# Building a nanobody interface on the helical face of an Hpt domain

The difficulty with this site is that it is greasy and polar at once. The target offers a helical surface where leucine, phenylalanine and methionine side chains sit among arginines, glutamates, a glutamine and a tyrosine. A binder has to cover the oily part snugly without burying the polar neighbors unsatisfied. The target is an Hpt domain-containing protein from *Polaromonas*; Hpt domains are best known for relaying phosphate groups through a histidine in bacterial signaling. The binder is a nanobody. Everything below, both the structures and the verdicts on binding, was computed, and none of it was measured at the bench.

Target sequence: MSRSRLELLQFMEAQRADYRRTLPEKMTQIEALWHDAQQAGEAPDKLGALERLAHSLHGTAGTYGFRDLSHAGHALELAVRALMDAGAAPTGAQQLQITQAINAVRLSLPSQSPLTLP

Starting nanobody: EVQLVESGGGLVRAGGSLRLSCAASLRTFNFNYHFIGWFRQDPGKEREFVAAILGAVDATSYPDSVKGRFTISKDNARNAVYLQMNNLKPEDTAVYYCAVLEWPNPGWVVATYWGQGTQVTVSS

Here is the predicted structure of the unmutated complex.
């Protein structure tokens, strides 16, 4: 591998590693927004924020080559948008669809390697 | 099926400057969601990496042969990526290409959606 190709690979992997480190907090935000969206009086604002975060996750995960995560983000985005368009409290089916999409995001997270040995 | 189009090449004397542009054919293509690279090629040789940018954070990378002389940038309003080439040398003469950089597998990078290229010729 030429020196310049190695530098390109190292650059791209460093950017990917930086992105990977942001994902645990994004996951926490997704779970919190969905929990809060189910509380009386907060649903419209929290669903909007959840939809925007899912949309961002779909785009950014695709950029960094996390295909499964990008697809899970898209499924979550569509499920939340459908609920927002309905303008009513989620049905049991809608709750299940969103819960399943959130679980798919969680299962698609890349591993976080520790920087220190135990 | 995005198509990238390079422009801005030409004939310039050594020490001169050129600015290359890379535009996407699809309006839905957003450079902020992609790694973009510039490459150059002499006839009969493999394409050589000369600049990369991650549009979302403007992080950049260059090989030693062009560091300090070449600058990659993006313009979100024009949906374009640029390569500013300063202090040009005869060895910079090549066809220049932009491409999307992707990961098909861990530890593997490929360049896709190549444009048709733009000729840069640097005379003594």
């Amino acid at each position: 591998m030429s020196r310049s190709r190695l530098e390109l690979l190292q650059f791209m992997e460093a950017q990917r590693a930086d992105y990977r480190r942001t994902l645990p907090e994004k996951m926490t935000q997704i779970e919190a927004l969905w929990h809060d969206a189910q509380q009386a009086g907060e649903a419209p604002d929290k669903l909007g924020a959840l939809e925007r975060l899912a949309h961002s996750l779909h785009g950014t995960a695709g950029t960094y080559g996390f295909r499964d995560l990008s697809h899970a983000g898209h499924a979550l985005e569509l499920a939340v948008r459908a609920l927002m368009d309905a303008g009513a409290a989620p049905t049991g089916a809608q709750q299940l669809q969103i819960t399943q999409a959130i679980n798919a995001v969680r299962l698609s997270l890349p591993s976080q390697s520790p920087l220190t040995l135990p | 099926e995005v198509q990238l189009v390079e422009s801005g090449g030409g004939l310039v004397r050594a020490g001169g400057s050129l600015r290359l542009s890379c535009a996407a054919s699809l309006r839905t293509f957003n450079f902020n969601y992609h790694f973009i690279g510039w490459f150059r090629q002499d006839p009969g040789k493999e394409r050589e990496f000369v600049a990369a940018i991650l549009g979302a954070v403007d992080a950049t990378s260059y090989p030693d042969s062009v560091k300090g002389r070449f600058t990659i940038s993006k313009d979100n309003a024009r949906n374009a990526v640029y390569l500013q080439m300063n202090n040009l040398k005869p060895e910079d003469t090549a066809v220049y290409y932009c491409a999307v950089l992707e990961w098909p597998n861990p530890g593997w990078v490929v360049a896709t959606y190549w444009g048709q290229g733009t000729q840069v010729t640097v005379s003594s």

In the starting model, the nanobody's Phe35 (CDR1) sat against target Phe11, Met12, Gln15, Thr63 and Tyr64. CDR2 covered Phe11 with small residues and reached Gln15 and Tyr64 through Leu54. CDR3 supplied Leu101, Trp103 and Val109 around Met12. This was the first lead, and each mutant was compared with whichever design led at the time.

## The Phe11 and Met12 patch, from CDR2 and CDR3

The first mutant carried two substitutions, A59V and L101K. Ala59 in CDR2 rested on target Phe11, and Leu101 in CDR3 was in contact with target Leu8 and Met12. The double mutant was predicted likely to be a far looser binder than the current lead, so the starting design stayed in place. The model no longer placed either new residue reliably, so there are no new contacts to read. A charged lysine suits an oily spot between a leucine and a methionine poorly, which may be part of the reason, but the pair doesn't show how much either change contributed.

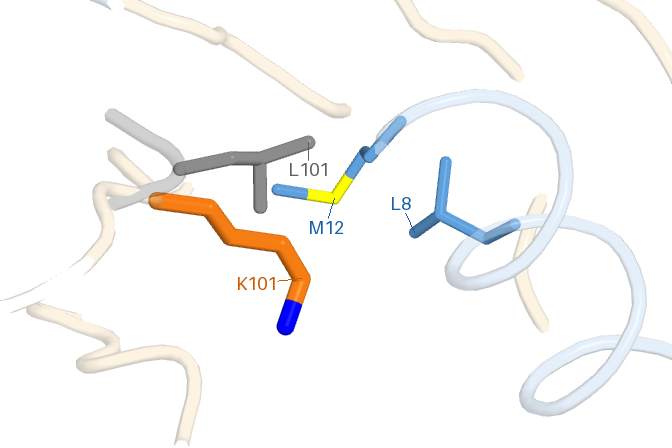
Close-up of L101K, with the old side chain in gray, the new one in orange, and the target's Leu8 and Met12 in blue. Each close-up shows one of several predicted models, with close polar atoms joined by dashes; the description keeps to bonds found in a majority of the models.

Next came W103V, also in CDR3. Trp103 lay across target Met12, Arg16 and Tyr64 and hydrogen-bonded to Glu13. Compared with the current lead, this mutant was predicted to grip the target much less firmly, and it was dropped. Val103 kept Met12 and formed a backbone-to-backbone hydrogen bond with Thr63. Elsewhere, the binder's Tyr33 picked up target His55, and the backbone of Gly107 hydrogen-bonded to Glu13. Those gains evidently didn't compensate. The likely reason is size: valine is too small to cover what the tryptophan covered.

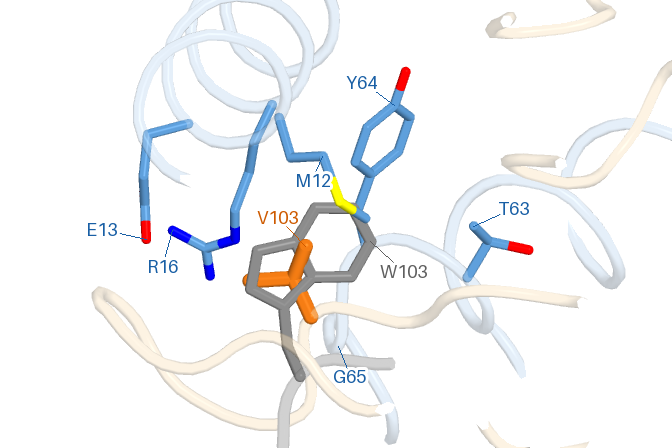
Close-up of W103V, showing the target's Met12, Glu13, Arg16, Thr63, Tyr64 and Gly65.

## The CDR2 loop over Gln15 and Phe11

V57N changed a CDR2 valine that made only marginal contact with target Gln15. The substitution was predicted to leave the nanobody a stronger binder, and V57N became the current lead. Asn57 now hydrogen-bonded to Gln15. That is a plausible source of the gain, since a polar side chain can satisfy a glutamine in a way valine cannot.

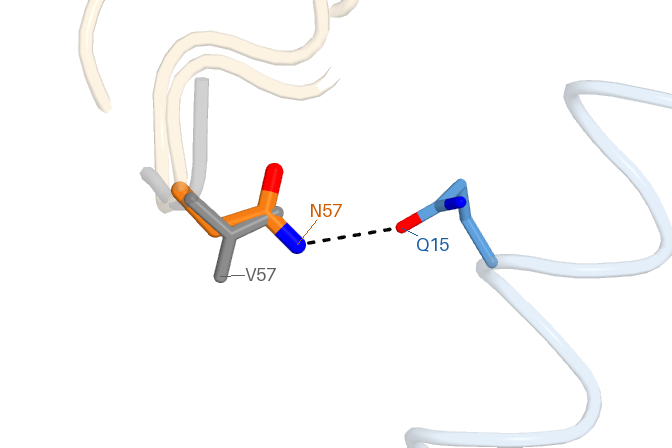
Close-up of V57N, showing the target's Gln15.

T60I, built on that lead, altered a CDR2 threonine at the fringe of target Phe11. The computed call was worse, and the lead didn't change. Ile60 made the same marginal contact with Phe11 as the threonine had, so the contacts don't explain the loss.

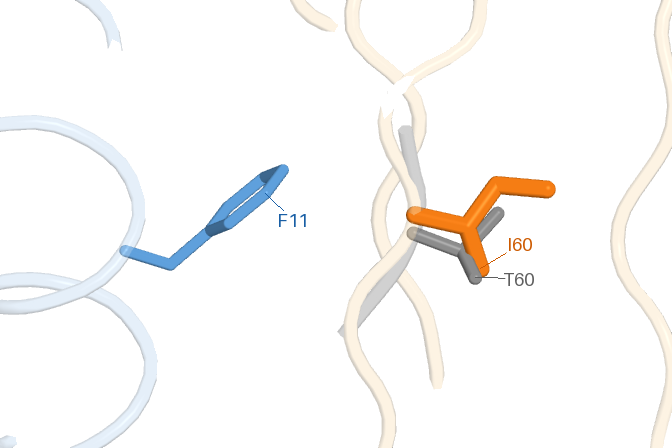
Close-up of T60I, showing the target's Phe11.

The following mutant combined A52H and L54T, both in CDR2. Ala52 sat against target Phe11, while Leu54 covered Gln15 and Tyr64. The prediction was a binder likely far looser than the current lead, and the pair was discarded. Neither new side chain could be placed with any confidence. Both substitutions put more polar groups where the lead had aliphatic ones, which may have hurt, though the two effects can't be separated here.

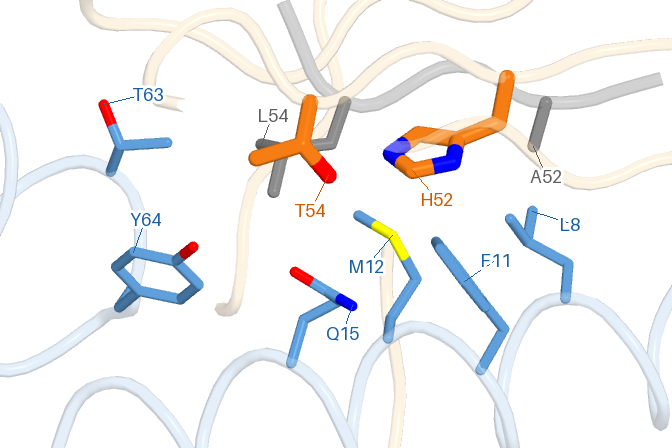
Close-up of L54T and A52H, showing the target's Leu8, Phe11, Met12, Gln15, Thr63 and Tyr64.

## CDR1 at Thr63 and CDR2 at Tyr64

H34Q replaced a CDR1 histidine that just grazed target Thr63. This mutant was predicted to grip the target less firmly than the current lead, and it was not kept. Gln34 grazed Thr63 in the same way, and the backbone of the binder's Val109 even gained a hydrogen bond to target Arg5. Nothing in the contacts accounts for the drop.

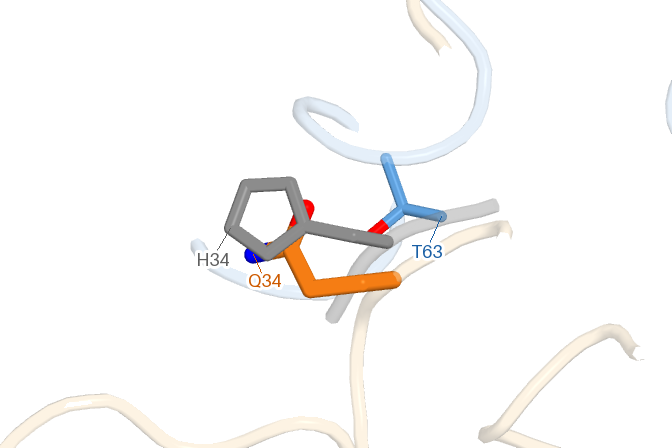
Close-up of H34Q, showing the target's Thr63.

A56L enlarged a CDR2 alanine that had only slight contact with target Tyr64. It was predicted to make the nanobody a stronger binder, and with V57N already in place, A56L joined the current lead. Leu56 now lay against Thr60, Thr63 and Tyr64. The added nonpolar surface probably accounts for the improvement, since alanine was too short to cover much of that area.

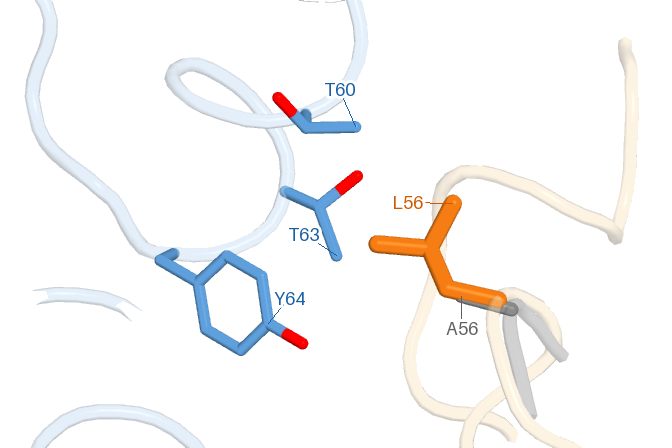
Close-up of A56L, showing the target's Thr60, Thr63 and Tyr64.

The same position was then changed again, with L56H. The leucine being replaced was the one touching Thr60, Thr63 and Tyr64. The computed call was worse, so Leu56 stayed. His56 did hydrogen-bond to Tyr64 and still lay against it, and the binder's Trp103 gained a hydrogen bond to Glu13, but contact with both threonines was gone. Here the leucine's nonpolar coverage seems to have been worth more than the added polar contacts.

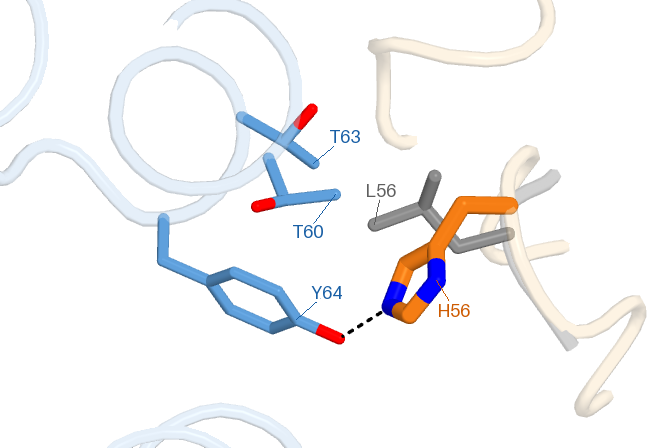
Close-up of L56H, showing the target's Thr60, Thr63 and Tyr64.

## His34, Ala52 and Leu54 around the helix

The next mutant paired H34Q with A52I. His34 still only skimmed target Thr63, and Ala52 still sat on Phe11. The pair was predicted to bind about on par with the current lead, so the lead was left as it was. Gln34 behaved as before, while Ile52 spread from Phe11 onto Leu8 and Met12, and Trp103 hydrogen-bonded to Glu13. Since H34Q alone had looked harmful in an earlier lead, the larger nonpolar residue at 52 may have offset that cost, but A52I was never tried by itself.

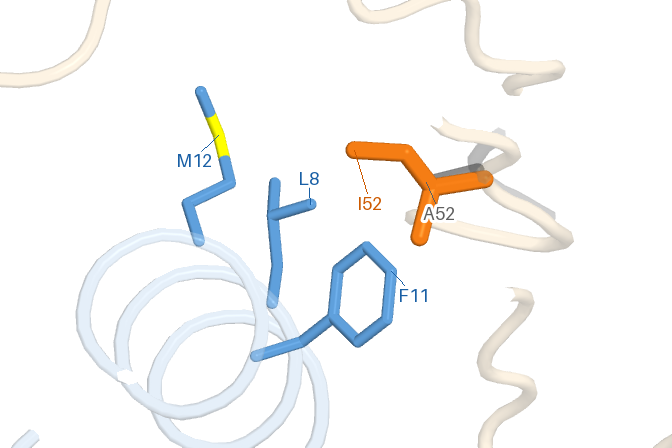
Close-up of A52I, showing the target's Leu8, Phe11 and Met12.

H34L tried a nonpolar residue at the same CDR1 position, where the histidine had its slight contact with Thr63. Compared with the current lead, this mutant was predicted to grip the target less firmly, and His34 was retained. Leu34 had no lasting contact with the target. Glutamine and leucine share the lack of an aromatic ring, which might matter at this position, but so slight a contact is thin evidence.

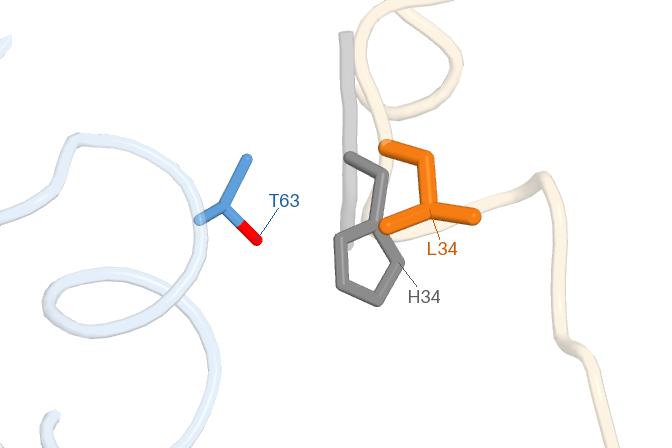
Close-up of H34L, showing the target's Thr63.

L54V trimmed the CDR2 leucine that covered target Gln15 and Tyr64. It was predicted to leave a weaker binder, and Leu54 was kept. Val54 touched Phe11 and Gln15 but lost Tyr64. Elsewhere, the binder's Phe35 let go of Phe11, and a salt bridge between the binder's Lys67 and target Glu7 disappeared. A shorter side chain probably couldn't fill the same space.

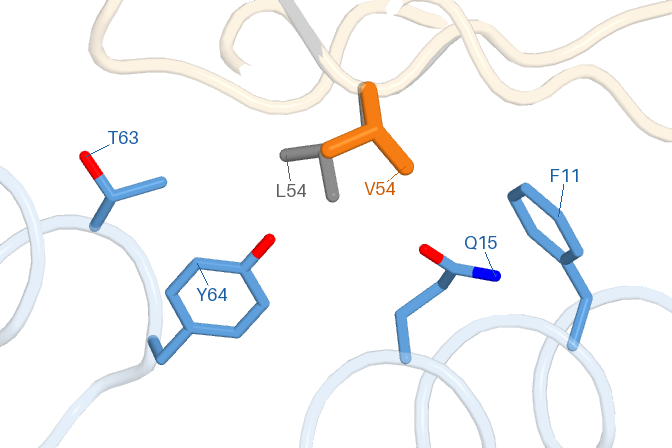
Close-up of L54V, showing the target's Phe11, Gln15, Thr63 and Tyr64.

## Aromatic and aliphatic contacts in CDR1 and CDR3

Y33L and W103F were made together. In the current lead, Tyr33 (CDR1) lay against target Gly59 and Thr60, and its backbone hydrogen-bonded to Thr63. Trp103 (CDR3) covered Met12, Glu13, Arg16, Tyr64 and Gly65, and its side chain hydrogen-bonded to the backbone of Thr63. The computed call was better, and both substitutions were carried forward. Leu33 kept Gly59 and the backbone hydrogen bond but lost Thr60. Phe103 kept Met12, Glu13, Arg16 and Tyr64 but gave up Gly65 and the side-chain hydrogen bond. The listed contacts shrank, so they don't explain the gain, and the pair doesn't reveal which change was responsible.

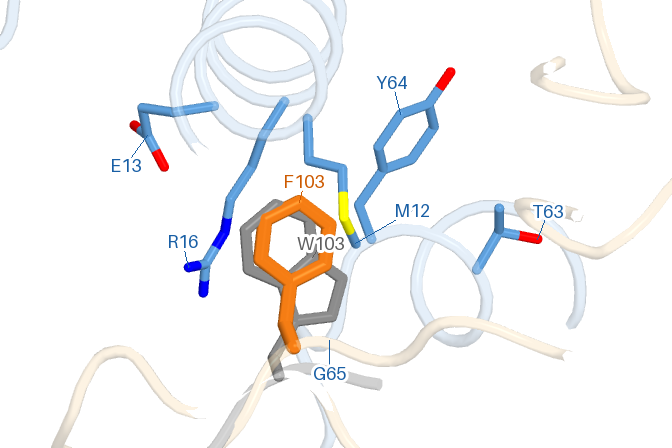
Close-up of W103F, showing the target's Met12, Glu13, Arg16, Thr63, Tyr64 and Gly65.

L101I revisited the CDR3 leucine resting on target Leu8 and Met12. The mutant was predicted to be likely on par with the current lead, which was left unchanged. Ile101 touched the same two residues. That fits, since the two side chains are equally nonpolar and similar in size.

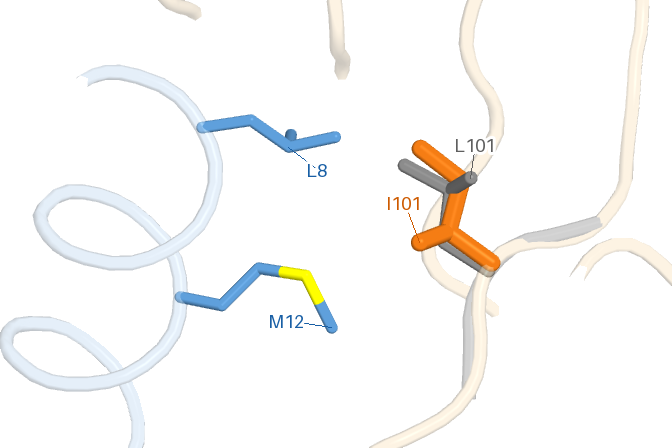
Close-up of L101I, showing the target's Leu8 and Met12.

## Positions at the margin, and Leu54 again

T112S changed a CDR3 threonine with no steady contact to the target. Compared with the current lead, the mutant was predicted to grip the target just as firmly, and the lead stood. Ser112 had no steady contact either, so there was little at the interface to alter.

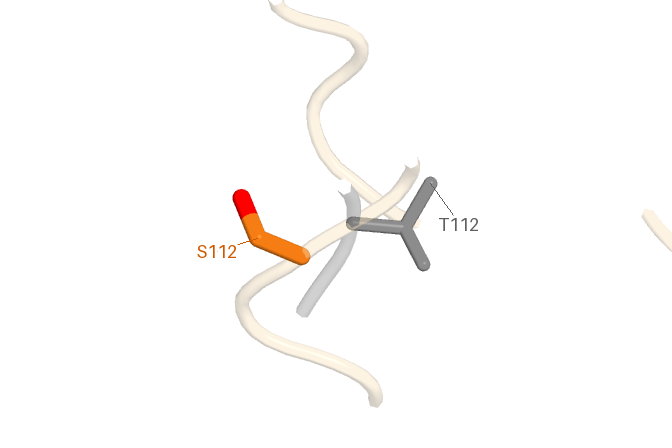
Close-up of T112S, where no target residue is close enough to be drawn.

L54I came together with T60V, both in CDR2. Leu54 covered target Gln15 and Tyr64, and Thr60 met the edge of Phe11. The pair was predicted to leave a much weaker binder, and neither substitution was kept. Ile54 held Tyr64 but lost Gln15, while Val60 touched Phe11 as slightly as threonine had. Isoleucine is as oily as leucine but branches closer to the backbone, so shape may matter at 54, though T60V could share the blame.

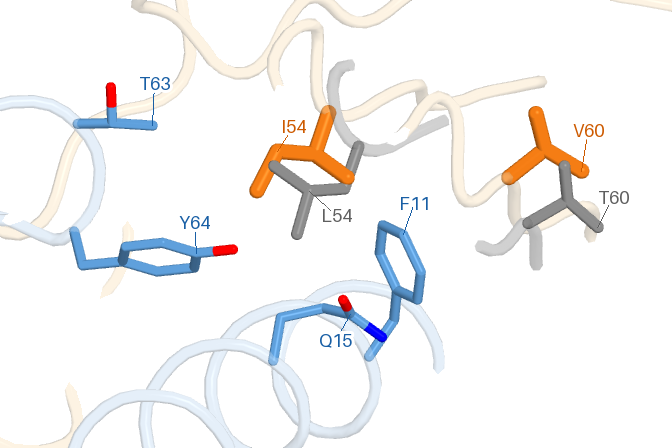
Close-up of L54I and T60V, showing the target's Phe11, Gln15, Thr63 and Tyr64.

N32G and N105G removed two asparagine side chains, one in CDR1 and one in CDR3, neither in steady contact with the target. The computed call was no difference, and the lead was retained. Both glycines were equally detached from the target, in keeping with the flat result.

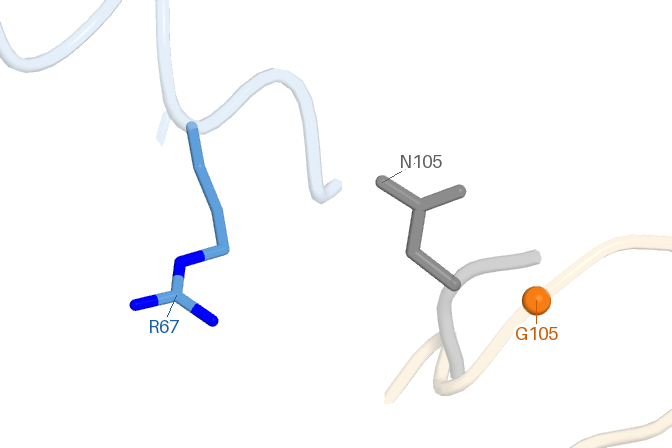
Close-up of N105G, showing the target's Arg67.

## The final interface

The best design was therefore the lead carrying V57N, A56L, Y33L and W103F, predicted to bind far more tightly than the starting nanobody.

Final nanobody: EVQLVESGGGLVRAGGSLRLSCAASLRTFNFNLHFIGWFRQDPGKEREFVAAILGLNDATSYPDSVKGRFTISKDNARNAVYLQMNNLKPEDTAVYYCAVLEFPNPGWVVATYWGQGTQVTVSS

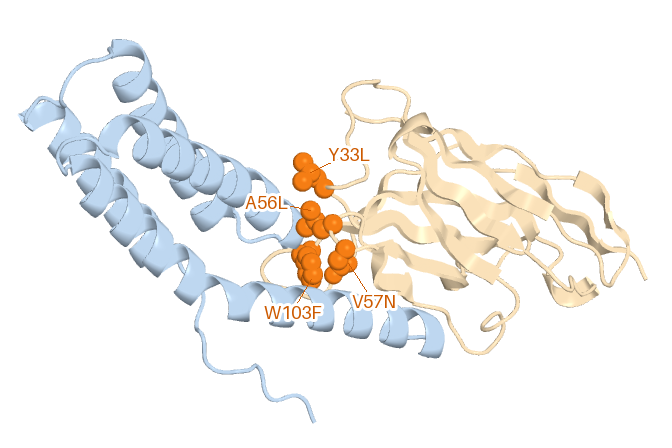
The whole final complex, with the target in pale blue, the binder in pale orange, and the side chains that differ from the start as orange spheres.

## What this target wants from a binder

The predictions favor a nonpolar core set against target Leu8, Phe11 and Met12, with Phe35 at its center. Position 101 needs a mid-sized aliphatic residue: leucine and isoleucine looked equivalent, while lysine appeared only in a pair that failed badly. Position 103 favors a large aromatic. Valine there was costly, and phenylalanine did well, though only alongside Y33L.

In CDR2, leucine is the safest choice at 54, because every replacement tried scored worse, two of them in pairs. Leucine also suits 56, where it beat both alanine and histidine beside Thr60, Thr63 and Tyr64. Asparagine suits 57, where it can hydrogen-bond to Gln15. Small residues at 52 and 59 fit over Phe11. Isoleucine at 52 may be tolerated, but histidine there and valine at 59 were seen only in failed pairs.

Thr60 and His34 are best left alone, even though their contacts are slight and don't explain why. Positions 32, 105 and 112 appear free to vary, at least to the small residues tried. The main things to avoid are charge or added polarity in the oily core, and shortened side chains at 54 and 103. A new hydrogen bond is worth having where it replaces a marginal contact, as at 57, but not where it costs nonpolar coverage, as at 56.